Designing a nanobody against a Ferroplasma aldolase-family protein

A tyrosine in a surface loop was the most distinctive residue of the site on the target, a dihydroneopterin aldolase family protein from Ferroplasma sp. Short strands and helices made up much of its surroundings. The binder was a nanobody of 119 residues. All structures and binding effects described here were computed, and none was measured.

Target sequence: MLDPARKYFHCTDRERAIFEAGIKLGGIFHQYIGVPVNEGNIKEISRAIEKSVSVQPFVKHVSVEINLGGQSTSFQYTSLSGEMMDVRLTVEYNGQVVRAGMHYVQDLNYPLMYLEE

Starting nanobody: QVQLVESGGGLVQAGGSLRLSCTASGRTSSIFTMAWFRQAPGKEREFLATVKWGDGSAYYMDSVKGRFTISRDKGKNTVYLQMDSLKPEDTAVYYCTAHLDPYSSELYWGQGTQVTVSS

Co-folded model of the target and the binder:
Amino acid sequence: MLDPARKYFHCTDRERAIFEAGIKLGGIFHQYIGVPVNEGNIKEISRAIEKSVSVQPFVKHVSVEINLGGQSTSFQYTSLSGEMMDVRLTVEYNGQVVRAGMHYVQDLNYPLMYLEE
Amino acid sequence: QVQLVESGGGLVQAGGSLRLSCTASGRTSSIFTMAWFRQAPGKEREFLATVKWGDGSAYYMDSVKGRFTISRDKGKNTVYLQMDSLKPEDTAVYYCTAHLDPYSSELYWGQGTQVTVSS
């Protein structure tokens, strides 16, 4: 696989894959947080995020779930926030596969972006 | 707290265009996004489009994509909705909203402005 930007990166292929995974997760957070959501549109919003991300370089798979909890009803909108999002992302760069995600970790009280094995 | 005042509504013929404005006051330095909604008579409130305050990037619901454009002017604390190719079905009260904190789900609402599209 050829990557014209490779000469600008002074890292291993695995380090590059991790970097790209982080960029994609950060992009999802910044691009979609603040979009009004309710029970009536969460599936459409989830699919829109997945479609937008799945066409980006090095993305092999992305799965987005939006969990409203008790914060919204079918009649009321709320703003999408990090605590509502459950993201699974798989990135491949030059044979290196990295799985990453974003998930609200209750004991940290924080929407953590993380790496998996 | 932020206060929102919409303007620019009115009567327009089908196929025409209209530009709505919404000016924010109060805690405007905290604005994270602004958005437009509408509510037609007898229908539920409908989200249309939102814009990021920082970089101006926008998201549109499919129902208005291609016909409506959301934009903002940070210097005037104002969000706009440019509505083109208007249809009688676009007749509604249009509401502006603001979202101040990416870690909070609270929305602030304006009082609305009436748009009537005649055939």

Numbering runs sequentially along each chain and follows no antibody scheme. At the start, the binder's framework residues F37, R45 and F47 met the target's Y77. CDR1 lay against the target's I33 and G34, CDR2 reached from there to the neighbouring helices, and CDR3 ran beside the target's T78 and S79. Every swap below was made in the binder, and each mutant was compared with the parent, meaning the best design up to that point.

1. The swap was L to Q at position 107, in CDR3, where leucine rested against the target's Y77. What it did, in the prediction, was reduce binding sharply, and the parent stayed. The mutant could not be placed reliably on the target. A polar amide was probably a poor substitute for a hydrocarbon side chain beside the tyrosine ring.

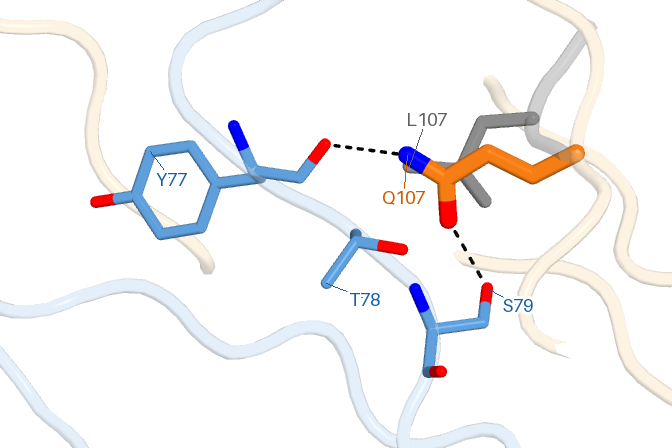
L to Q at position 107 near the target's Y77, T78 and S79, with the old side chain gray, the new one orange and target residues blue. Only one of the repeated predictions is pictured each time, with dashes for its possible hydrogen bonds; the description keeps to bonds found in a majority of the models.

2. The swap was K to N at position 52, in CDR2. Lysine hydrogen-bonded to the backbone of the target's H30 and I33 and leaned on its Q31. With asparagine present, the binder's hold was predicted to loosen, so lysine was kept. No dependable arrangement of the complex emerged. Asparagine is shorter and uncharged, and may have served those backbone carbonyls less well.

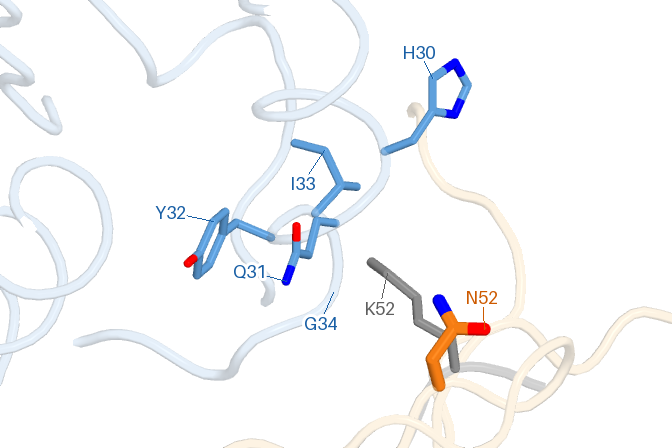
K to N at position 52, with the target's H30 through G34.

3. The swap was Y to R at position 59, in CDR2, whose ring lay on the target's V35, I45 and A48. This mutant was expected to bind far more weakly than the parent and was dropped. Its position on the target was uncertain. A likely reason was that it brought a flexible, charged side chain to a nonpolar patch.

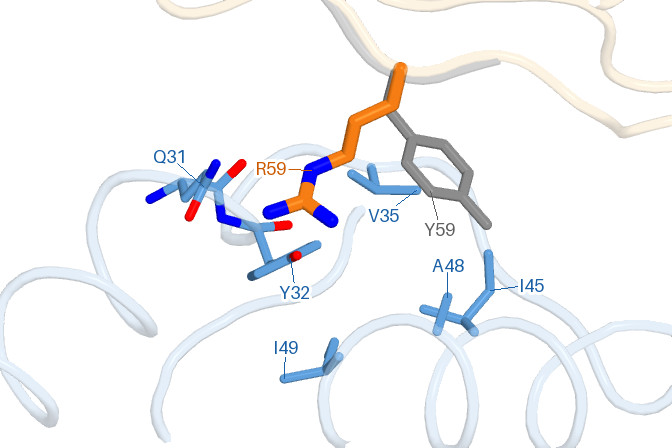
Y to R at position 59, laid onto the parent's pose, with the target's Y32, V35, I45 and A48.

4. The swap was S to G at position 105, in CDR3. Serine touched the target's T78, hydrogen-bonded to it through both side chain and backbone, and paired backbone to backbone with the target's S79. The computed verdict was affinity-enhancing, and the mutant became the parent. Glycine kept the backbone bonds, while the binder's M61 gained contact with the target's I45. The serine hydroxyl was apparently dispensable, and glycine may have let the loop settle more comfortably against the strand.

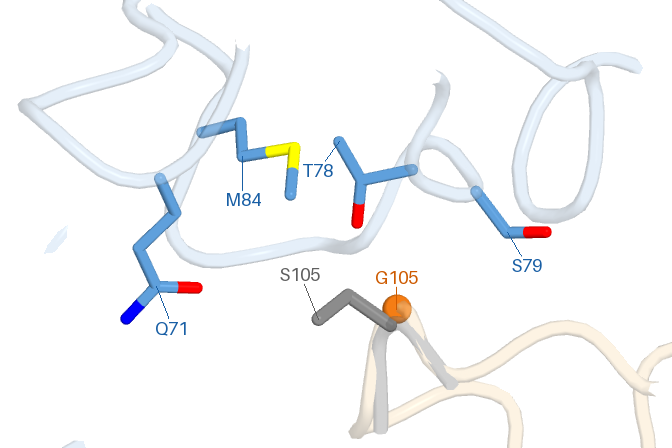
S to G at position 105, with the target's Q71, T78, S79 and M84.

5. Two CDR3 swaps came together: Y to W at position 103 and S to R at position 104. The tyrosine only grazed the target's F29, and the serine had no lasting contact. Once the binder acquired both, the modelled complex was less stable, and neither was kept. Tryptophan lay against the target's F29 and P111, and arginine brushed its S81. The added contact did not explain the loss, and neither swap could be blamed alone.

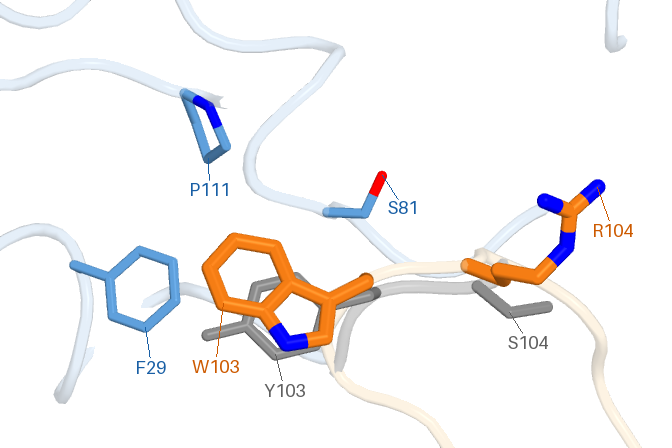
Y to W at position 103 and S to R at position 104, with the target's F29, S81 and P111.

6. The swaps were T to E at position 33, in CDR1, and Y to F at position 59. Threonine sat against the target's G34, and tyrosine covered its Y32, V35, I45 and A48. The resulting binder was predicted to be about as tight as the parent, which remained in place. Both new residues kept the old contacts, although the binder's K52 lost its bond to the target's H30 backbone. This suggested that the ring at position 59 mattered more than its hydroxyl.

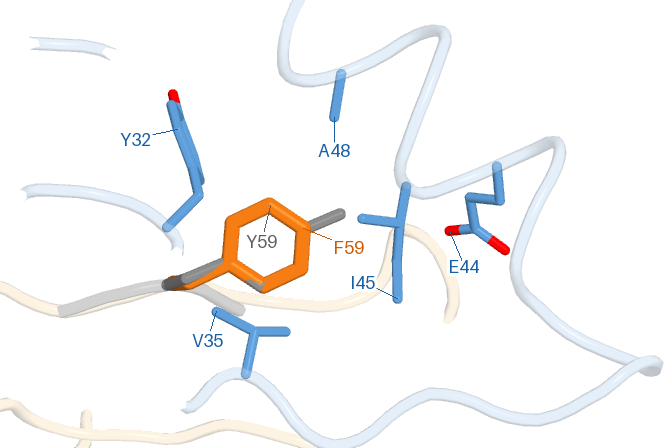
Y to F at position 59, with the target's Y32, V35, I45 and A48.

7. The swap was H to N at position 99, in CDR3, where histidine pressed against the target's S79. What it did was boost predicted binding greatly, and this mutant became the parent. Asparagine stayed in contact with S79 and added a hydrogen bond to it. Its compact amide probably had the reach and geometry to pair with the serine where the bulkier ring did not.

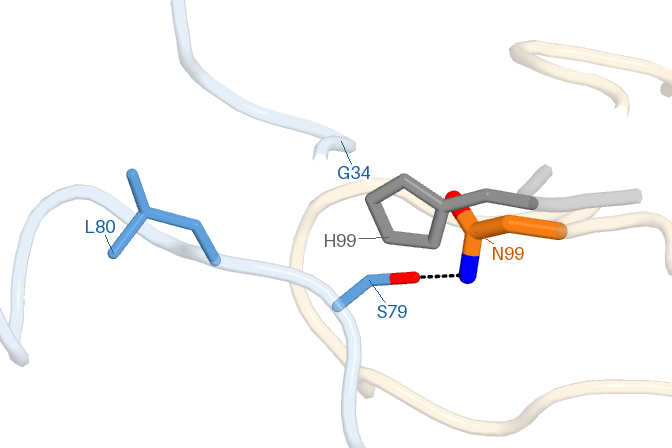
H to N at position 99, with the target's G34, S79 and L80.

8. The swaps were G to D at position 54 and A to P at position 58, both in CDR2, and Y to P at position 103. None of the old residues touched the target consistently in this parent. With all three present, the modelled hold tightened, and all were carried forward. The new residues made no lasting contacts either. The binder's S104 gained a backbone hydrogen bond to the target's S79, while its T33 lost a bond to the target's G34 and its G105 lost those to T78 and S79. The prolines may have stiffened the loops usefully, but the contacts did not account for the gain, and no single swap could be credited.

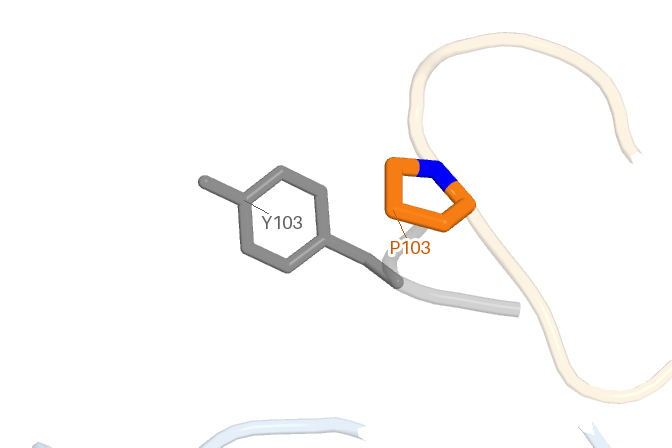
Y to P at position 103, with the old binder laid onto the new pose and no target residue near enough to draw.

9. The swaps were F to T at position 32, in CDR1, Y to W at position 59 and N to Q at position 99. Phenylalanine lay on the target's I33 and G34, tyrosine covered the patch around its V35, and asparagine bonded to its S79. The mutant was expected to bind much more weakly than the parent and was set aside. Threonine made no lasting contact, and glutamine touched the target's G34 and S79 without the hydrogen bond. Tryptophan kept the patch, reached the target's I49 and bonded to its S52. Elsewhere, the binder's D62 gained a salt bridge to the target's K51, but its F47 left Y77 and its E44 left the target's F75. The binder seemed to have shifted toward the helix at the expense of the tyrosine loop, though the responsible swap was unclear.

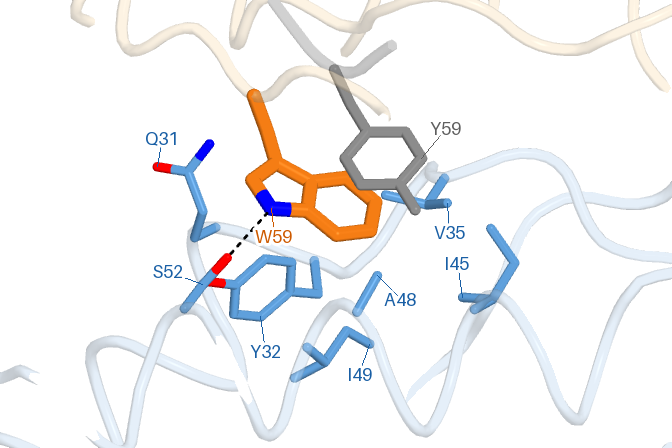
Y to W at position 59, with the target's Y32, V35, I45, A48, I49 and S52.

10. The swap was K to Q at position 52, where lysine still bonded to the backbone of the target's H30 and I33 and touched its Q31. The computed verdict was affinity-reducing, so lysine stayed. Glutamine bonded to the backbone of H30, Q31 and I33. The binder's T33 regained its bond to the target's G34, while its R45 lost a backbone bond to the target's Y77. Since both neutral amides fell short here, lysine's positive charge plausibly mattered, as it would near the carbonyls at the end of a helix.

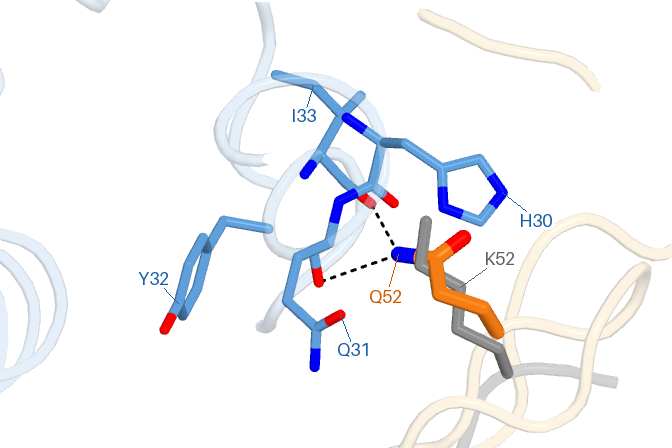
K to Q at position 52, with the target's H30, Q31, Y32 and I33.

11. The swaps were N to K at position 99 and G to N at position 105. Asparagine bonded to the target's S79, and glycine skimmed its Y77, T78 and S79. With the pair in place, the complex was predicted to be far less stable, and the parent stood. Lysine touched S79 without a hydrogen bond, and the new asparagine made only glancing contacts around T78 and S79. The binder's S104 also lost its bond to S79, and its D62 left the target's E44. Either larger side chain could have pushed CDR3 off the strand.

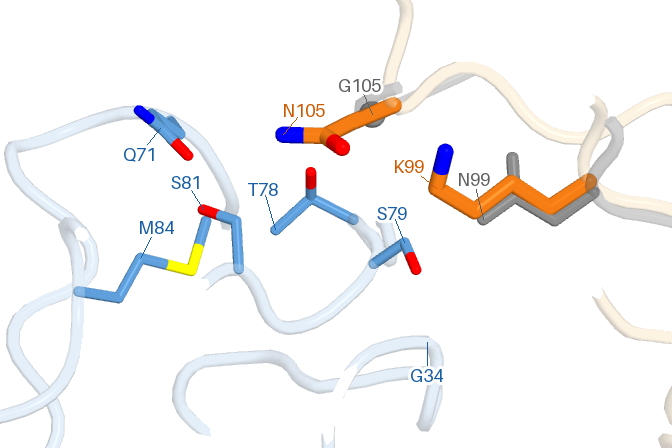
N to K at position 99 and G to N at position 105, with the target's G34, T78, S79 and S81.

12. The swap was D to T at position 55, a CDR2 residue with no regular target contact. The resulting binder was computed to be about as tight as the parent, and the swap was not adopted. Threonine also stayed clear of the target, which probably explained why removing the charge mattered so little.

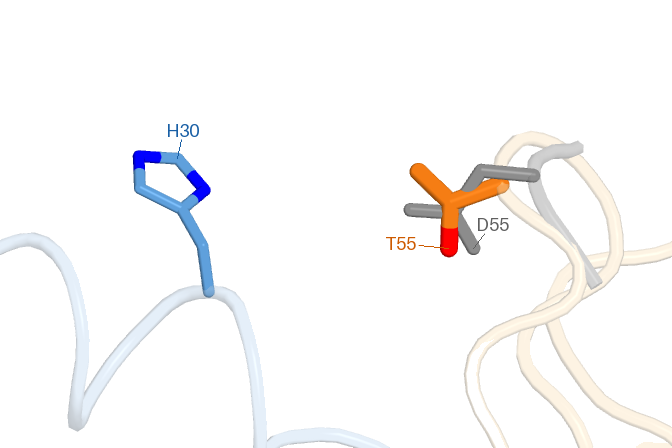
D to T at position 55, with the target's H30.

13. The swaps were N to L at position 99 and L to T at position 107. Asparagine bonded to the target's S79, and leucine now only brushed its Y77 and S79. What the pair did was cut predicted binding severely, and both were discarded. The new leucine lay on the target's G34, threonine had no lasting contact, and the binder's S104 lost its bond to S79. Leucine cannot hydrogen-bond through its side chain, and threonine is short and polar, so either might have weakened the grip of CDR3.

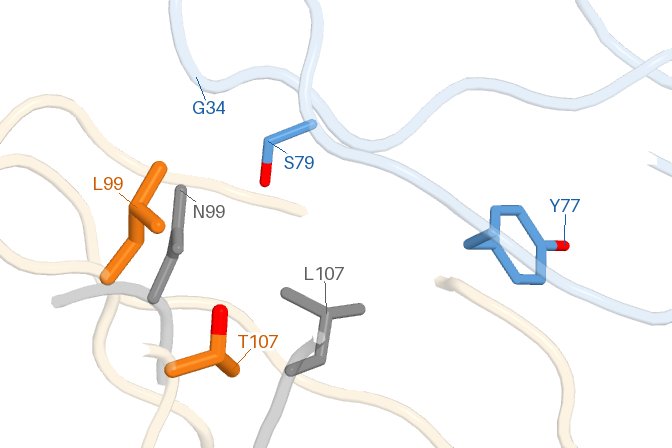
N to L at position 99 and L to T at position 107, with the target's G34, Y77 and S79.

14. The swap was S to L at position 104, whose backbone bonded to the target's S79. With leucine present, the modelled hold stayed about the same, and the parent was retained. Leucine only grazed S79, and the bond was gone. That particular bond therefore seemed less important than its loss in the earlier mutants might have suggested.

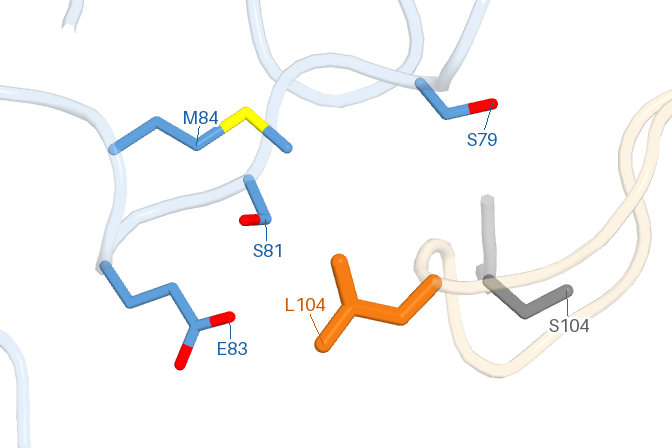
S to L at position 104, with the target's S79, S81, E83 and M84.

15. The swaps were T to N at position 33 and Y to G at position 59. Threonine rested on the target's G34, and tyrosine on its Y32, V35, I45 and A48. This mutant was expected to bind far more weakly than the parent and went no further. It had no trustworthy placement on the target. Stripping the ring from the nonpolar patch was the likelier cause, although the swaps were not tested apart.

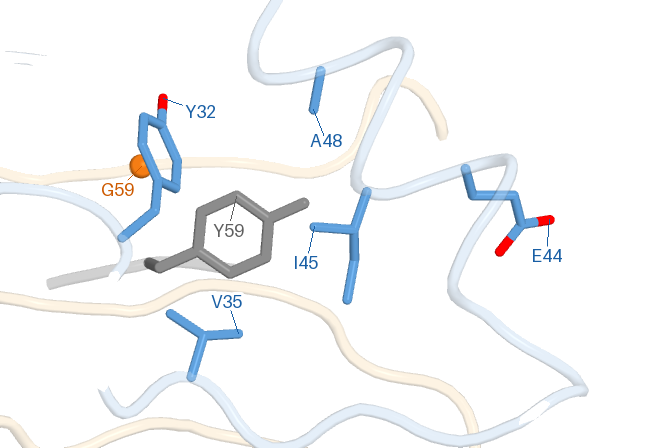
Y to G at position 59, with the target's Y32, V35, I45 and A48.

16. The swaps were A to Y at position 35, in CDR1, T to I at position 50, in CDR2, and S to Y at position 104. Alanine just reached the target's P36, threonine lay on its V35 and P36, and serine bonded through its backbone to the target's S79. The computed verdict was strongly affinity-reducing, and the parent stayed. The binding geometry could not be established. Every swap added bulk, and crowding near P36, especially by tyrosine in place of alanine, was one possible explanation.

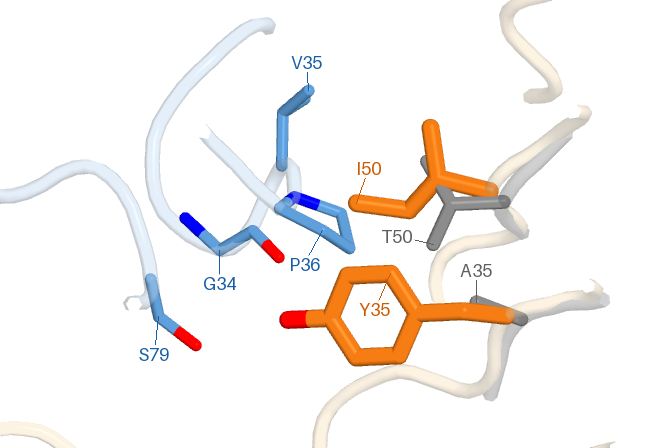
A to Y at position 35 and T to I at position 50, laid onto the parent's pose, with the target's G34, V35, P36 and S79.

17. The swaps were T to V at position 50 and L to F at position 107. Threonine lay on the target's V35 and P36, and leucine lightly touched its Y77 and S79. Once the binder acquired both, the complex was predicted to be more stable, and both were kept. Valine preserved threonine's contacts, and phenylalanine settled against the target's P36, Y77 and T78. The binder's S104 paired backbone to backbone with the target's S79 and its G105 bonded to T78 again, while its R45 lost the bond to Y77. Valine offered a nonpolar surface of threonine's size and phenylalanine probably filled the space beside Y77 better, but their shares could not be separated.

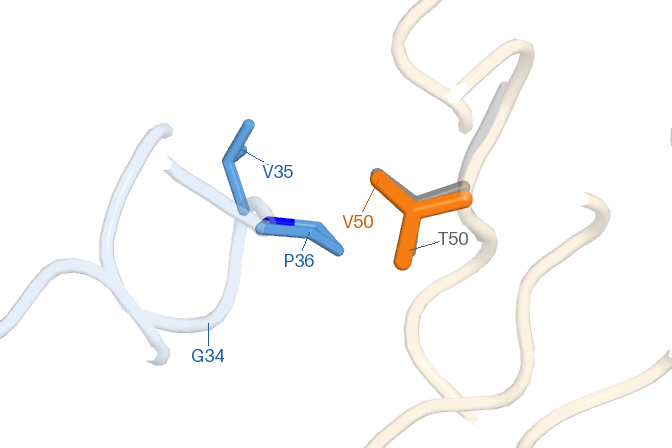
T to V at position 50, with the target's G34, V35 and P36.

That mutant was the best design overall, with a confidently modelled interface and much stronger predicted binding than the start. It carried V50, D54, P58, N99, P103, G105 and F107.

Final nanobody: QVQLVESGGGLVQAGGSLRLSCTASGRTSSIFTMAWFRQAPGKEREFLAVVKWDDGSPYYMDSVKGRFTISRDKGKNTVYLQMDSLKPEDTAVYYCTANLDPPSGEFYWGQGTQVTVSS

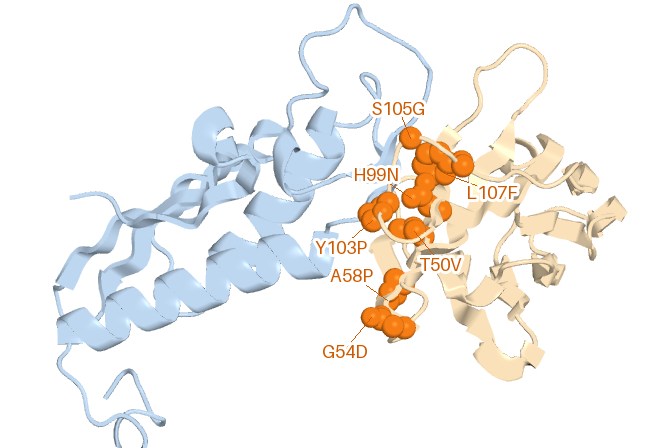
The final complex, with the target pale blue, the binder pale orange and side chains that differ from the start as orange spheres.

For this target, the predictions favored nonpolar cover over its V35, P36 and Y77, supplied by the binder's F37, F47, V50 and F107, with the binder's F32 against the target's I33 and G34. They favored tyrosine or phenylalanine at binder position 59 for the patch formed by the target's Y32, V35, I45 and A48. On the polar side, they favored lysine at position 52 for the target's backbone from H30 to I33, asparagine at position 99 for its S79, and glycine at position 105 beside its T78.

They disfavored glutamine at binder position 107, arginine at 59 and neutral amides at 52. Mutants that replaced N99, put glycine or tryptophan at 59, or enlarged positions 35 and 50 together also fared badly, though each carried other swaps. Extra contacts alone did not ensure better predicted binding, particularly when contacts with the target's Y77 were lost along the way.